# Reshaping a nanobody against an ATP-cone domain

The target is an ATP-cone domain-containing protein, and the sequence here may be just one domain of it. The site is a mostly helical surface combining charged residues, tyrosines and small side chains.

Target sequence: MEQTKYVVKRRNHAHLYDERKVYGSAYAACYVVMLNHRACEKIANKVTKNITTLVHKKKTISSTEIFHHVIRELKKHNKNAAFMYETHRDIA

The binder is a 116-residue nanobody that starts as: EVKLVESGGGLVQPGGSLRLSCAASGSTSGLFWMGWYRQTPGKQRDLVADIFINGRINYGDSVKGRFTISRDNTKNTVYLQMNSLKPEDTAVYYCYGDTGFFIEYWGQGTQVTVSS

This is the structural model for those sequences.
């Protein structure tokens, strides 16, 4: 089993950080605002890299903190994608 | 709604092969990750493999080189080719799909048993 360095806390529960979920949600947010696949991939990679770097600097991080950082990173690329990410997370 | 249906599980001898399939139906647009987890009694589900809509793949360490995941986006179907099976691969294998917005779908699971 590969050991994950960092833990995400949510409602008194600790989970291992899963960068796949950051990548997928960033990609999906870009996709639904009609960015092409190459743009979706580029933005999702950049966002995921930046968030993973942030998580590696901390022993623990809340899911709320990750959520807000993803919004900030997406806004640098596309404000509509950031809005879709923000509103879909709240619905779910 | 998305419905995931697995097939292909069964009993096989060590060193043997199986191919699992999982077909997605319903509102399948936006199934960005598809893949497989497995669970043995008393343990949590572990990632076996997943594949993103653009072809990006992850494998669990214990299955690298022996299992191959693939995906047919026109059929919304994911496949797992399992070669060189070992007794420790014995588990219930669950199909998994993710829309990227924290909405996850799971199949019923299919039993794979590797025993002589």
């Amino acid at each position: 089993m590969e050991q994950t360095k960092y833990v995400v806390k949510r409602r008194n529960h600790a989970h291992l950080y899963d960068e796949r979920k950051v990548y997928g949600s960033a990609y999906a947010a870009c996709y639904v605002v009609m960015l092409n696949h190459r743009a979706c991939e580029k933005i999702a990679n950049k966002v995921t890299k930046n968030i993973t770097t942030l998580v590696h600097k901390k022993k623990t991080i809340s899911s709320t903190e990750i959520f807000h950082h993803v919004i900030r990173e997406l806004k640098k690329h596309n404000k509509n994608a950031a809005f879709m990410y923000e509103t879909h997370r709240d619905i779910a | 709604e998305v419905k995931l249906v697995e097939s292909g599980g069964g009993l096989v001898q060590p060193g043997g092969s199986l191919r699992l399939s999982c077909a997605a139906s319903g509102s399948t647009s936006g199934l960005f990750w598809m893949g497989w987890y497995r669970q043995t009694p008393g343990k949590q589900r572990d990632l076996v493999a997943d594949i993103f809509i653009n072809g990006r793949i992850n494998y669990g360490d214990s299955v690298k080189g022996r299992f191959t995941i693939s995906r047919d986006n026109t059929k919304n179907t994911v496949y797992l080719q399992m070669n060189s099976l070992k007794p420790e691969d014995t588990a219930v294998y669950y199909c998994y799909g993710d829309t990227g917005f924290f909405i996850e779908y799971w199949g019923q699971g299919t039993q794979v048993t590797v025993s002589s």

Every structure and outcome here reflects a computed picture of the interface, and none comes from an experiment. Numbering runs sequentially along each chain and follows no antibody scheme.

At the start, the binder's W33, Y37 and D50 engage target R20, while its F52, N54 and R56 gather around target Y23. Binder F32 and F101 both meet target A28. Each variant is built from the best design so far, the incumbent, and compared with it.

## 1. F52L/F101L

Does F52L/F101L improve binding to the target? No, predicted binding is far worse.

In the incumbent, F52 in CDR2 covers target Y23, G24 and Y27, and F101 in CDR3 meets target A28, A29 and H88. With both rings reduced to leucine, the binder cannot be placed reliably. Either substitution could be responsible.

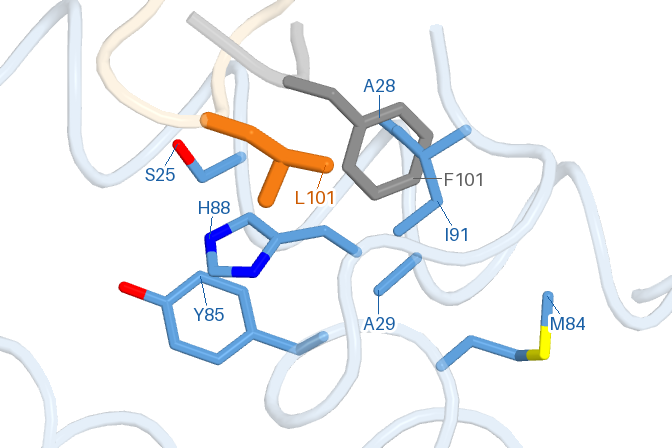
F101L, with the old side chain gray and the new one orange, near target residues in blue, including A28, A29 and H88. Each close-up shows one of several predicted models, with close polar atoms joined by dashes; some don't hold up in repeat predictions, and the text doesn't count them.

## 2. F32M

Does binding get worse or better with F32M? Most likely neither, according to the prediction.

Methionine at this CDR1 position touches target Y27, A28 and Y31, just as phenylalanine does. A flexible nonpolar chain apparently serves as well as a ring. The starting design remains the incumbent.

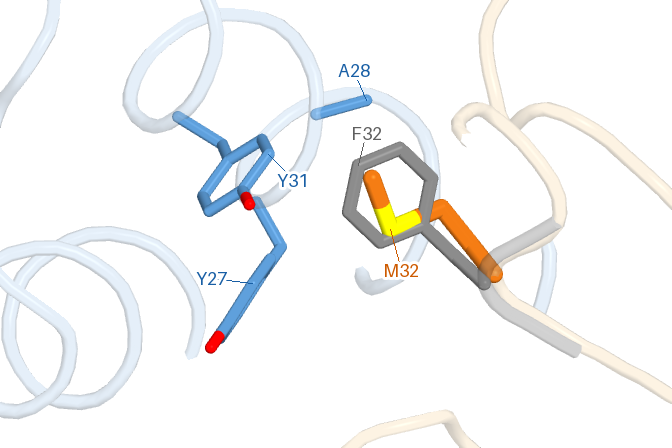
F32M beside target Y27, A28 and Y31.

## 3. F52L

Does F52L alone make this a weaker binder? Yes, it is predicted to be much weaker.

Replacing the ring that rests against target Y23, G24 and Y27 is enough to leave no dependable binding arrangement. Glycine exposes a flat stretch of helix, and with these binder neighbors, leucine probably covers it poorly.

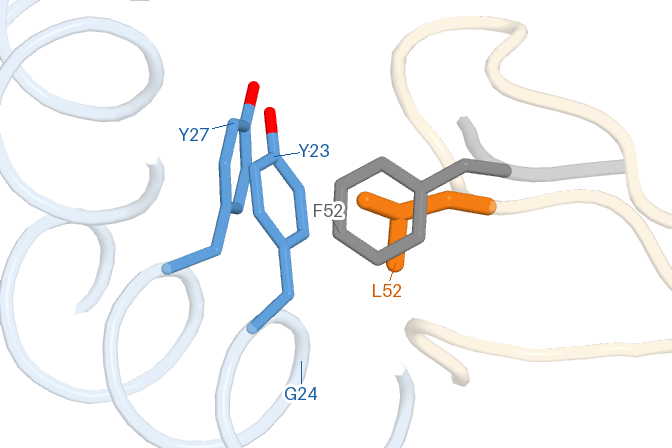
F52L beside target Y23, G24 and Y27.

## 4. T99N

What would you expect from T99N? Expect stronger binding, probably.

Both threonine and asparagine at this CDR3 position only graze target A28, so direct contacts do not explain the gain. Binder F102 newly reaches target Y85, which may reflect an adjustment of the loop. T99N is carried forward.

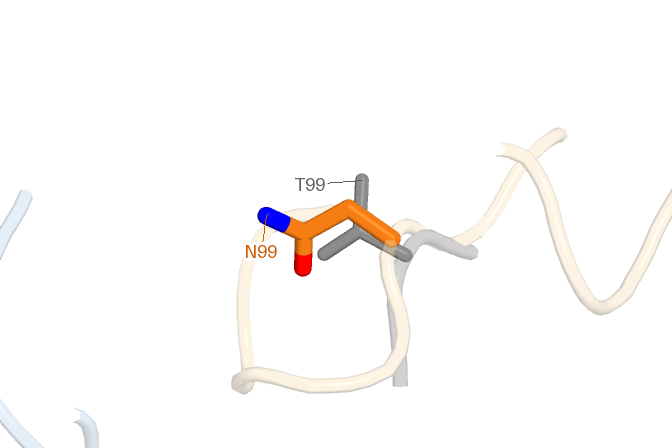
T99N, with no target residue close enough to be drawn.

## 5. F52L/F101L with N99 in place

How does predicted affinity respond to F52L/F101L on the new incumbent? It falls sharply.

Binder F52 still covers target Y23, G24 and Y27 in the incumbent, while binder F101 meets target A28, A29, V32 and H88. The leucine pair again yields no convincing complex, so N99 does not rescue it.

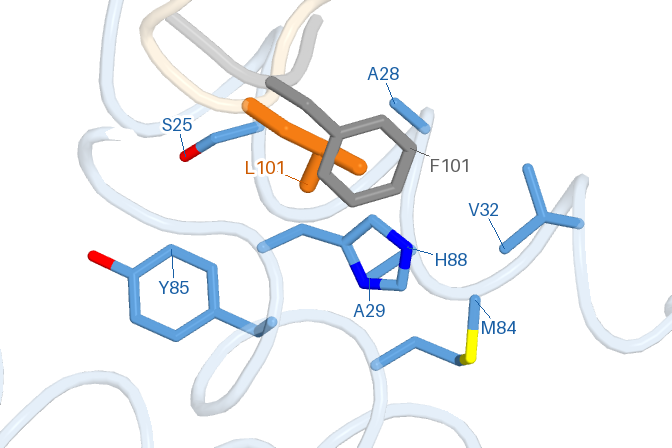
F101L near target A28, A29, V32 and H88.

## 6. F32M/W33F/F52L/F102G

Does F32M/W33F/F52L/F102G bind less or more avidly than the incumbent? More avidly, the prediction says, and all four substitutions are carried forward.

The binder shifts on the target. In CDR1, M32 lies against target G24, Y27 and A28, leaving Y31. Binder F33 gives up tryptophan's hydrogen bond to the target R20 backbone and rests against R20 and K21. Binder L52 meets target R20 and Y23, while G102 in CDR3 loses the old ring's contacts with target Y85 and R89.

Elsewhere, binder R56 gains a salt bridge to target E19 and contact with R20, against which binder D50 no longer packs. Binder N54 trades hydrogen bonds to target Y23 and E41 for packing against Y23.

Why is leucine now tolerated at 52? Plausibly the shift gives it a different job, with M32 taking over at target G24. No single substitution can claim the gain.

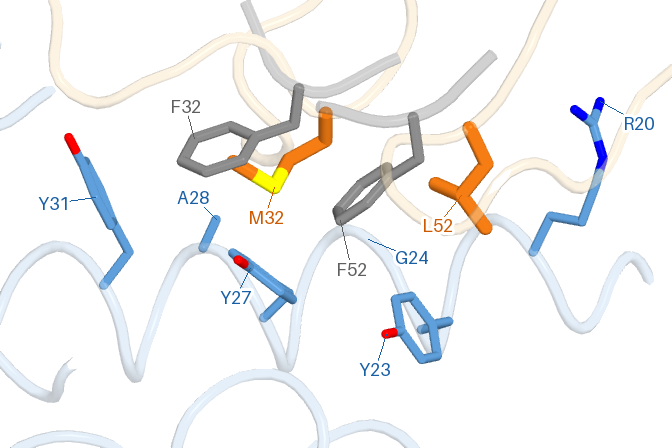
F32M and F52L near target R20, Y23, G24, Y27, A28 and Y31.

## 7. L52S

Does L52S improve binding? No, it makes predicted binding much worse.

Binder L52 sits against target R20 and Y23, whereas the serine variant finds no reliable placement. A short polar side chain probably cannot cover the tyrosine ring and the arginine's carbon stem.

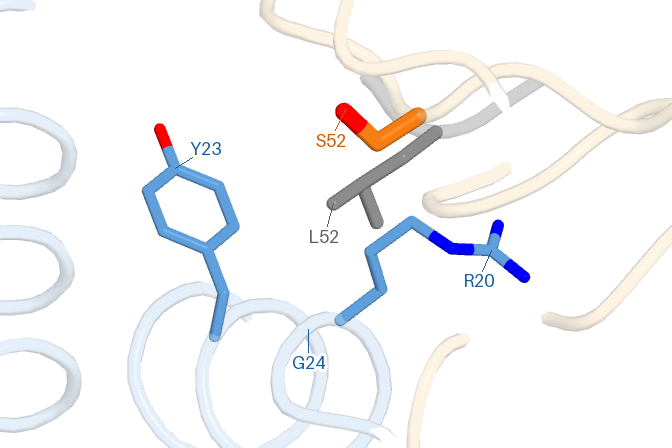
L52S beside target R20, Y23 and G24.

## 8. G30Y/F101Y

Is binding worse or better with G30Y/F101Y? Worse, most likely, going by the prediction.

In CDR1, G30 only brushes target Y31, while Y30 leans on target Y31 and H37 and hydrogen-bonds to the latter. Binder Y101 keeps phenylalanine's partners, adds target V32 and hydrogen-bonds to the A28 backbone. These gains do not explain the decline, though burying a hydroxyl may cost more than its bond repays.

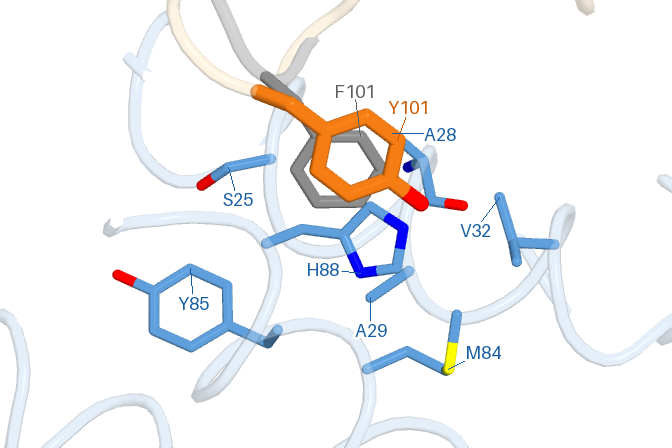
F101Y near target A28, A29, V32 and H88.

## 9. M32E

Would you say M32E makes a weaker binder? Yes, a far weaker one, as modelled.

Methionine covers target G24, Y27 and A28, and with glutamate no trustworthy complex emerges. The likely problem is a negative charge that must shed water against a patch offering no countercharge.

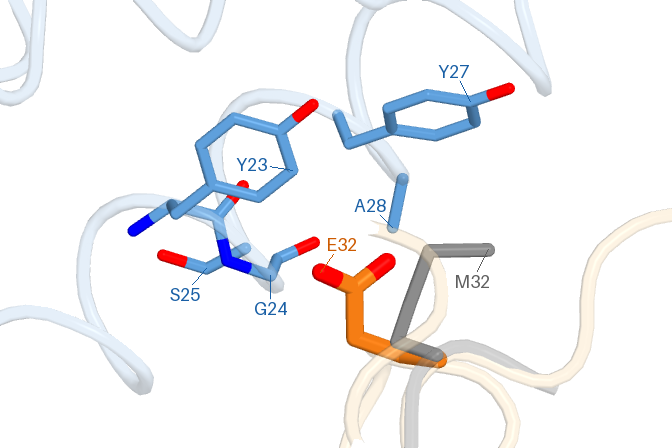
M32E, laid onto the earlier design's pose, near target G24, Y27 and A28.

## 10. G30Y/G100R

What should we expect if G30Y/G100R is applied? Expect much weaker binding.

In the incumbent, G30 skims target Y31, and G100 in CDR3 skims target G24, S25 and A28. The variant has no clear docking position. Arginine may be too bulky so near the helix, but its effect cannot be separated from the tyrosine's.

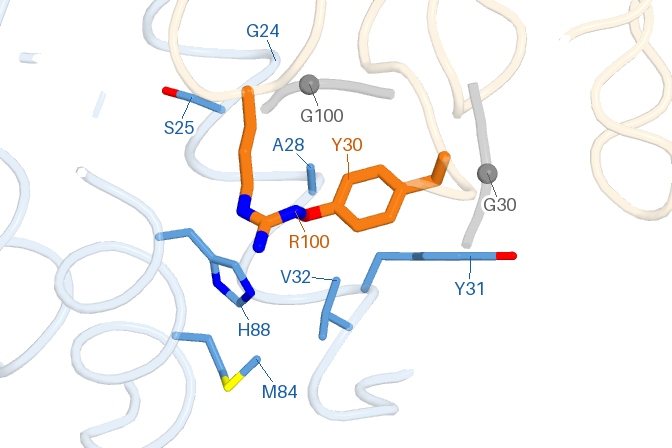
G100R and G30Y near target G24, S25, A28 and Y31.

## 11. G30M/F101L

What happens to predicted affinity with G30M/F101L? It rises, and this variant becomes the incumbent.

Binder M30 settles against target Y31, which glycine hardly reaches. Binder L101 keeps target A28 and H88 and exchanges A29 for V32. Both offer nonpolar contact without a hydroxyl to bury, which may explain why they outdo the tyrosine pair. The credit belongs to the combination.

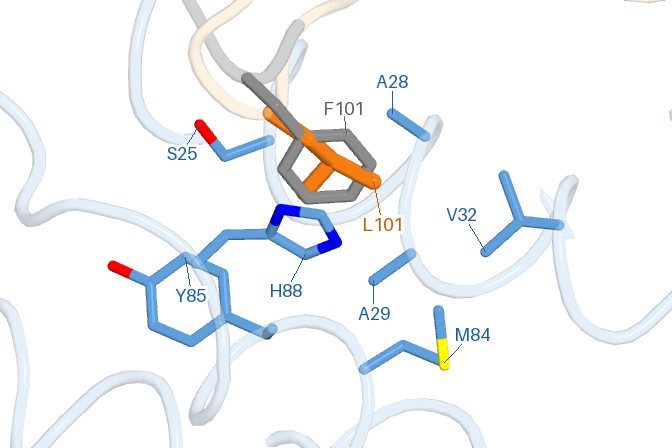
F101L among target A28, A29, V32 and H88.

## 12. D50G/R56I/N58L/L101I

Does D50G/R56I/N58L/L101I bind less or more avidly? Far less avidly, by prediction.

In the incumbent's CDR2, D50 forms a salt bridge with target R20, and N58 lightly touches the same arginine. Binder R56 pairs with target E19 and makes a backbone hydrogen bond with R20. With these replaced, along with L101 in CDR3, the binder has no credible placement. Losing the salt bridges is a plausible cause, though it is not isolated.

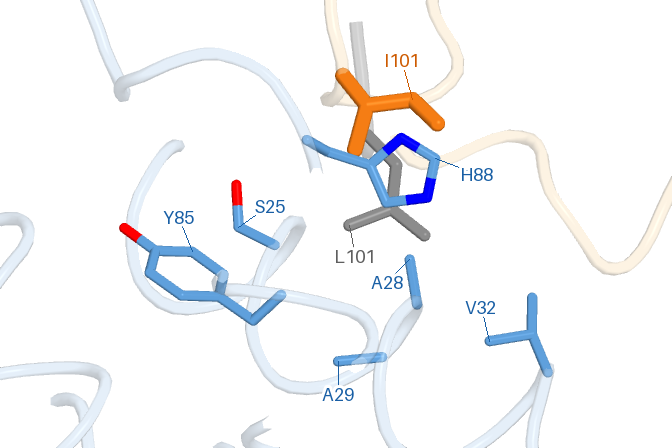
L101I, laid onto the earlier design's pose, near target A28, V32 and H88.

## 13. T28M/G100N

Does T28M/G100N improve binding? No, computed binding gets worse.

Position 28 in CDR1 stays at the fringe of target Y31 with either residue. Binder G100 makes a backbone hydrogen bond to target S25, while N100 bonds to target S25 and the K21 backbone and presses against G24 and S25. The added contacts leave the loss unexplained, although the loop may prefer glycine's flexibility.

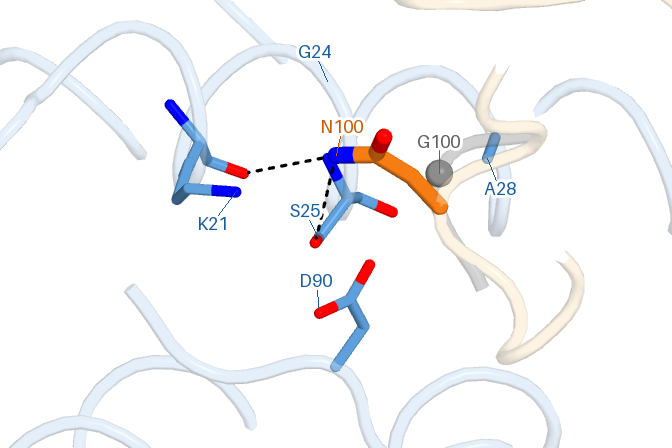
G100N near target K21, G24, S25 and A28.

## 14. L101I

Does binding get worse or better with L101I alone? The prediction says worse.

Isoleucine keeps target A28 and H88 but touches I91 in place of V32. Since the two side chains are the same size, shape is the likely issue: branching next to the backbone may fit this spot less well.

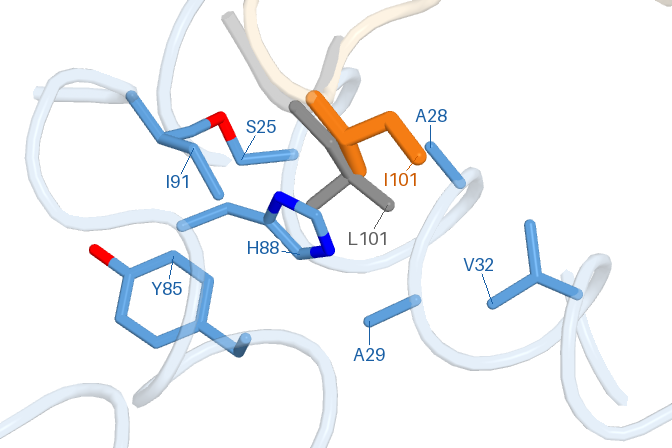
L101I near target A28, V32, H88 and I91.

## 15. N54Y

Is the binder any weaker with N54Y? Yes, predicted binding is far weaker.

N54 in CDR2 rests on target Y23, whereas tyrosine contacts and hydrogen-bonds to target Y27 and H37. Meanwhile binder I53 loses target Y27, and binder R56 loses its salt bridge to target E19. The larger ring seems to win its contacts at its neighbors' expense.

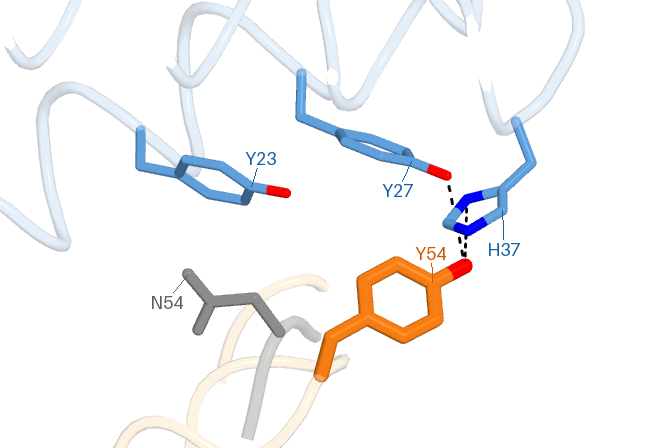
N54Y beside target Y23, Y27 and H37.

## 16. F33E/N58M

What would you expect of F33E/N58M? Expect much weaker binding, most likely.

Binder F33 lies along target R20 and K21, while binder N58 scarcely reaches R20. Glutamate might seem a natural partner for these positive residues, yet no dependable complex results. Perhaps their carbon stems need the ring's broad face, although N58M may share the blame.

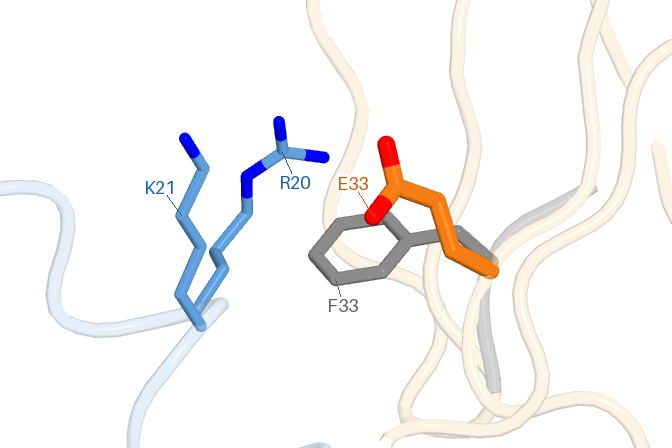
F33E, laid onto the earlier design's pose, beside target R20 and K21.

## 17. L101S

How does predicted affinity change with L101S? It falls.

Leucine spans target A28, V32 and H88, while serine keeps only a glancing touch on H88. It is probably too short and polar to fill that space.

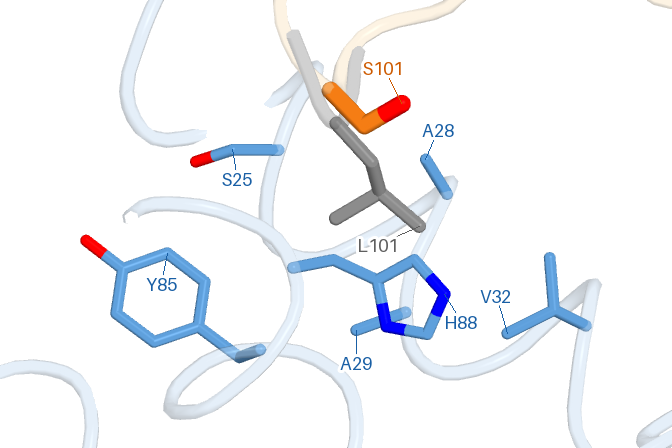
L101S near target A28, V32 and H88.

## 18. M30G/F33W/L52F/N54D

Does M30G/F33W/L52F/N54D bind less or more avidly than the incumbent? Much less avidly, as computed.

Three substitutions restore starting residues, and the binder shifts toward its original contacts. Its G30 releases target Y31, its W33 keeps target R20 but loses K21, and its F52 returns to target Y23, G24 and Y27. Binder M32 moves from target G24 to Y31, and binder R56 exchanges its bonds with target E19 and R20 for contacts with Y23 and N45.

Binder D54 hydrogen-bonds to target Y23 but sits near the likewise negative target E41. Both repulsion and the shift may contribute.

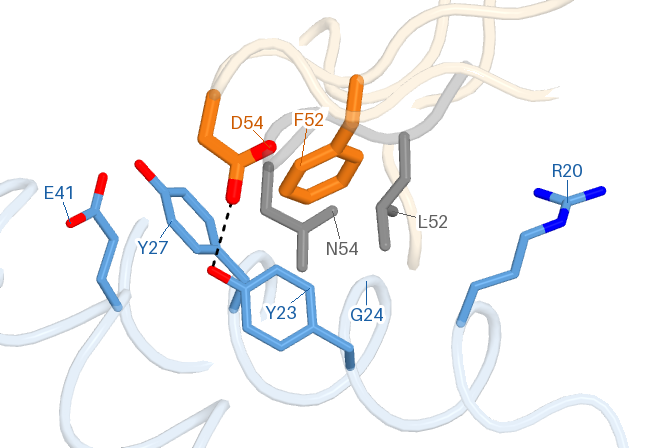
L52F and N54D near target R20, Y23, G24, Y27 and E41.

## What this target wants

The best design is variant 11, which carries G30M/F32M/W33F/F52L/T99N/F101L/F102G. It is predicted to bind far better than the start, with a confidently modelled interface.

Final sequence: EVKLVESGGGLVQPGGSLRLSCAASGSTSMLMFMGWYRQTPGKQRDLVADILINGRINYGDSVKGRFTISRDNTKNTVYLQMNSLKPEDTAVYYCYGDNGLGIEYWGQGTQVTVSS

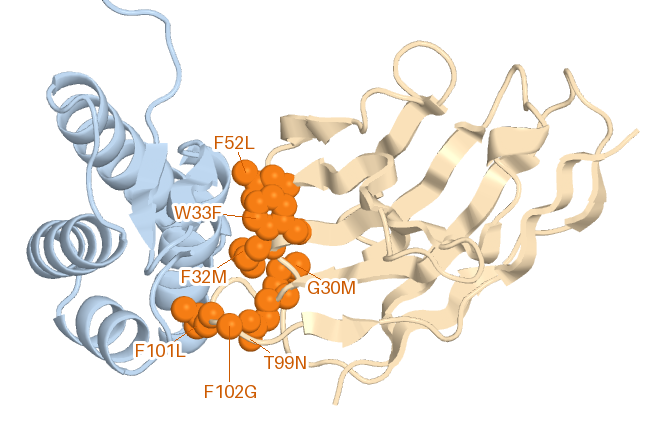
The whole final complex, with the target pale blue, the binder pale orange and side chains that differ from the start as orange spheres.

The predictions favor nonpolar cover for the target's helical face. Binder M30 meets target Y31, binder M32 covers target G24, Y27 and A28, and binder I53 also rests on Y27. Binder F33 and L52 flank target R20, with leucine favored at 52 only alongside the substitutions that accompany the shift. At binder position 101, leucine suits target A28, V32 and H88 better than isoleucine or serine does.

Around this cover, the favored design keeps salt bridges from binder D50 to target R20 and from binder R56 to target E19. It also keeps a compact, neutral N54 against target Y23, and G100 with its backbone hydrogen bond to target S25.

The predictions argue against a negative charge at binder position 32, serine at 52 or 101, and tyrosine at 54. Less directly, since they come with other substitutions, acids at 33 or 54 and larger residues at 100 also look unfavorable. On this surface, the predictions favor well-fitted nonpolar side chains and intact salt bridges over extra hydrogen bonds.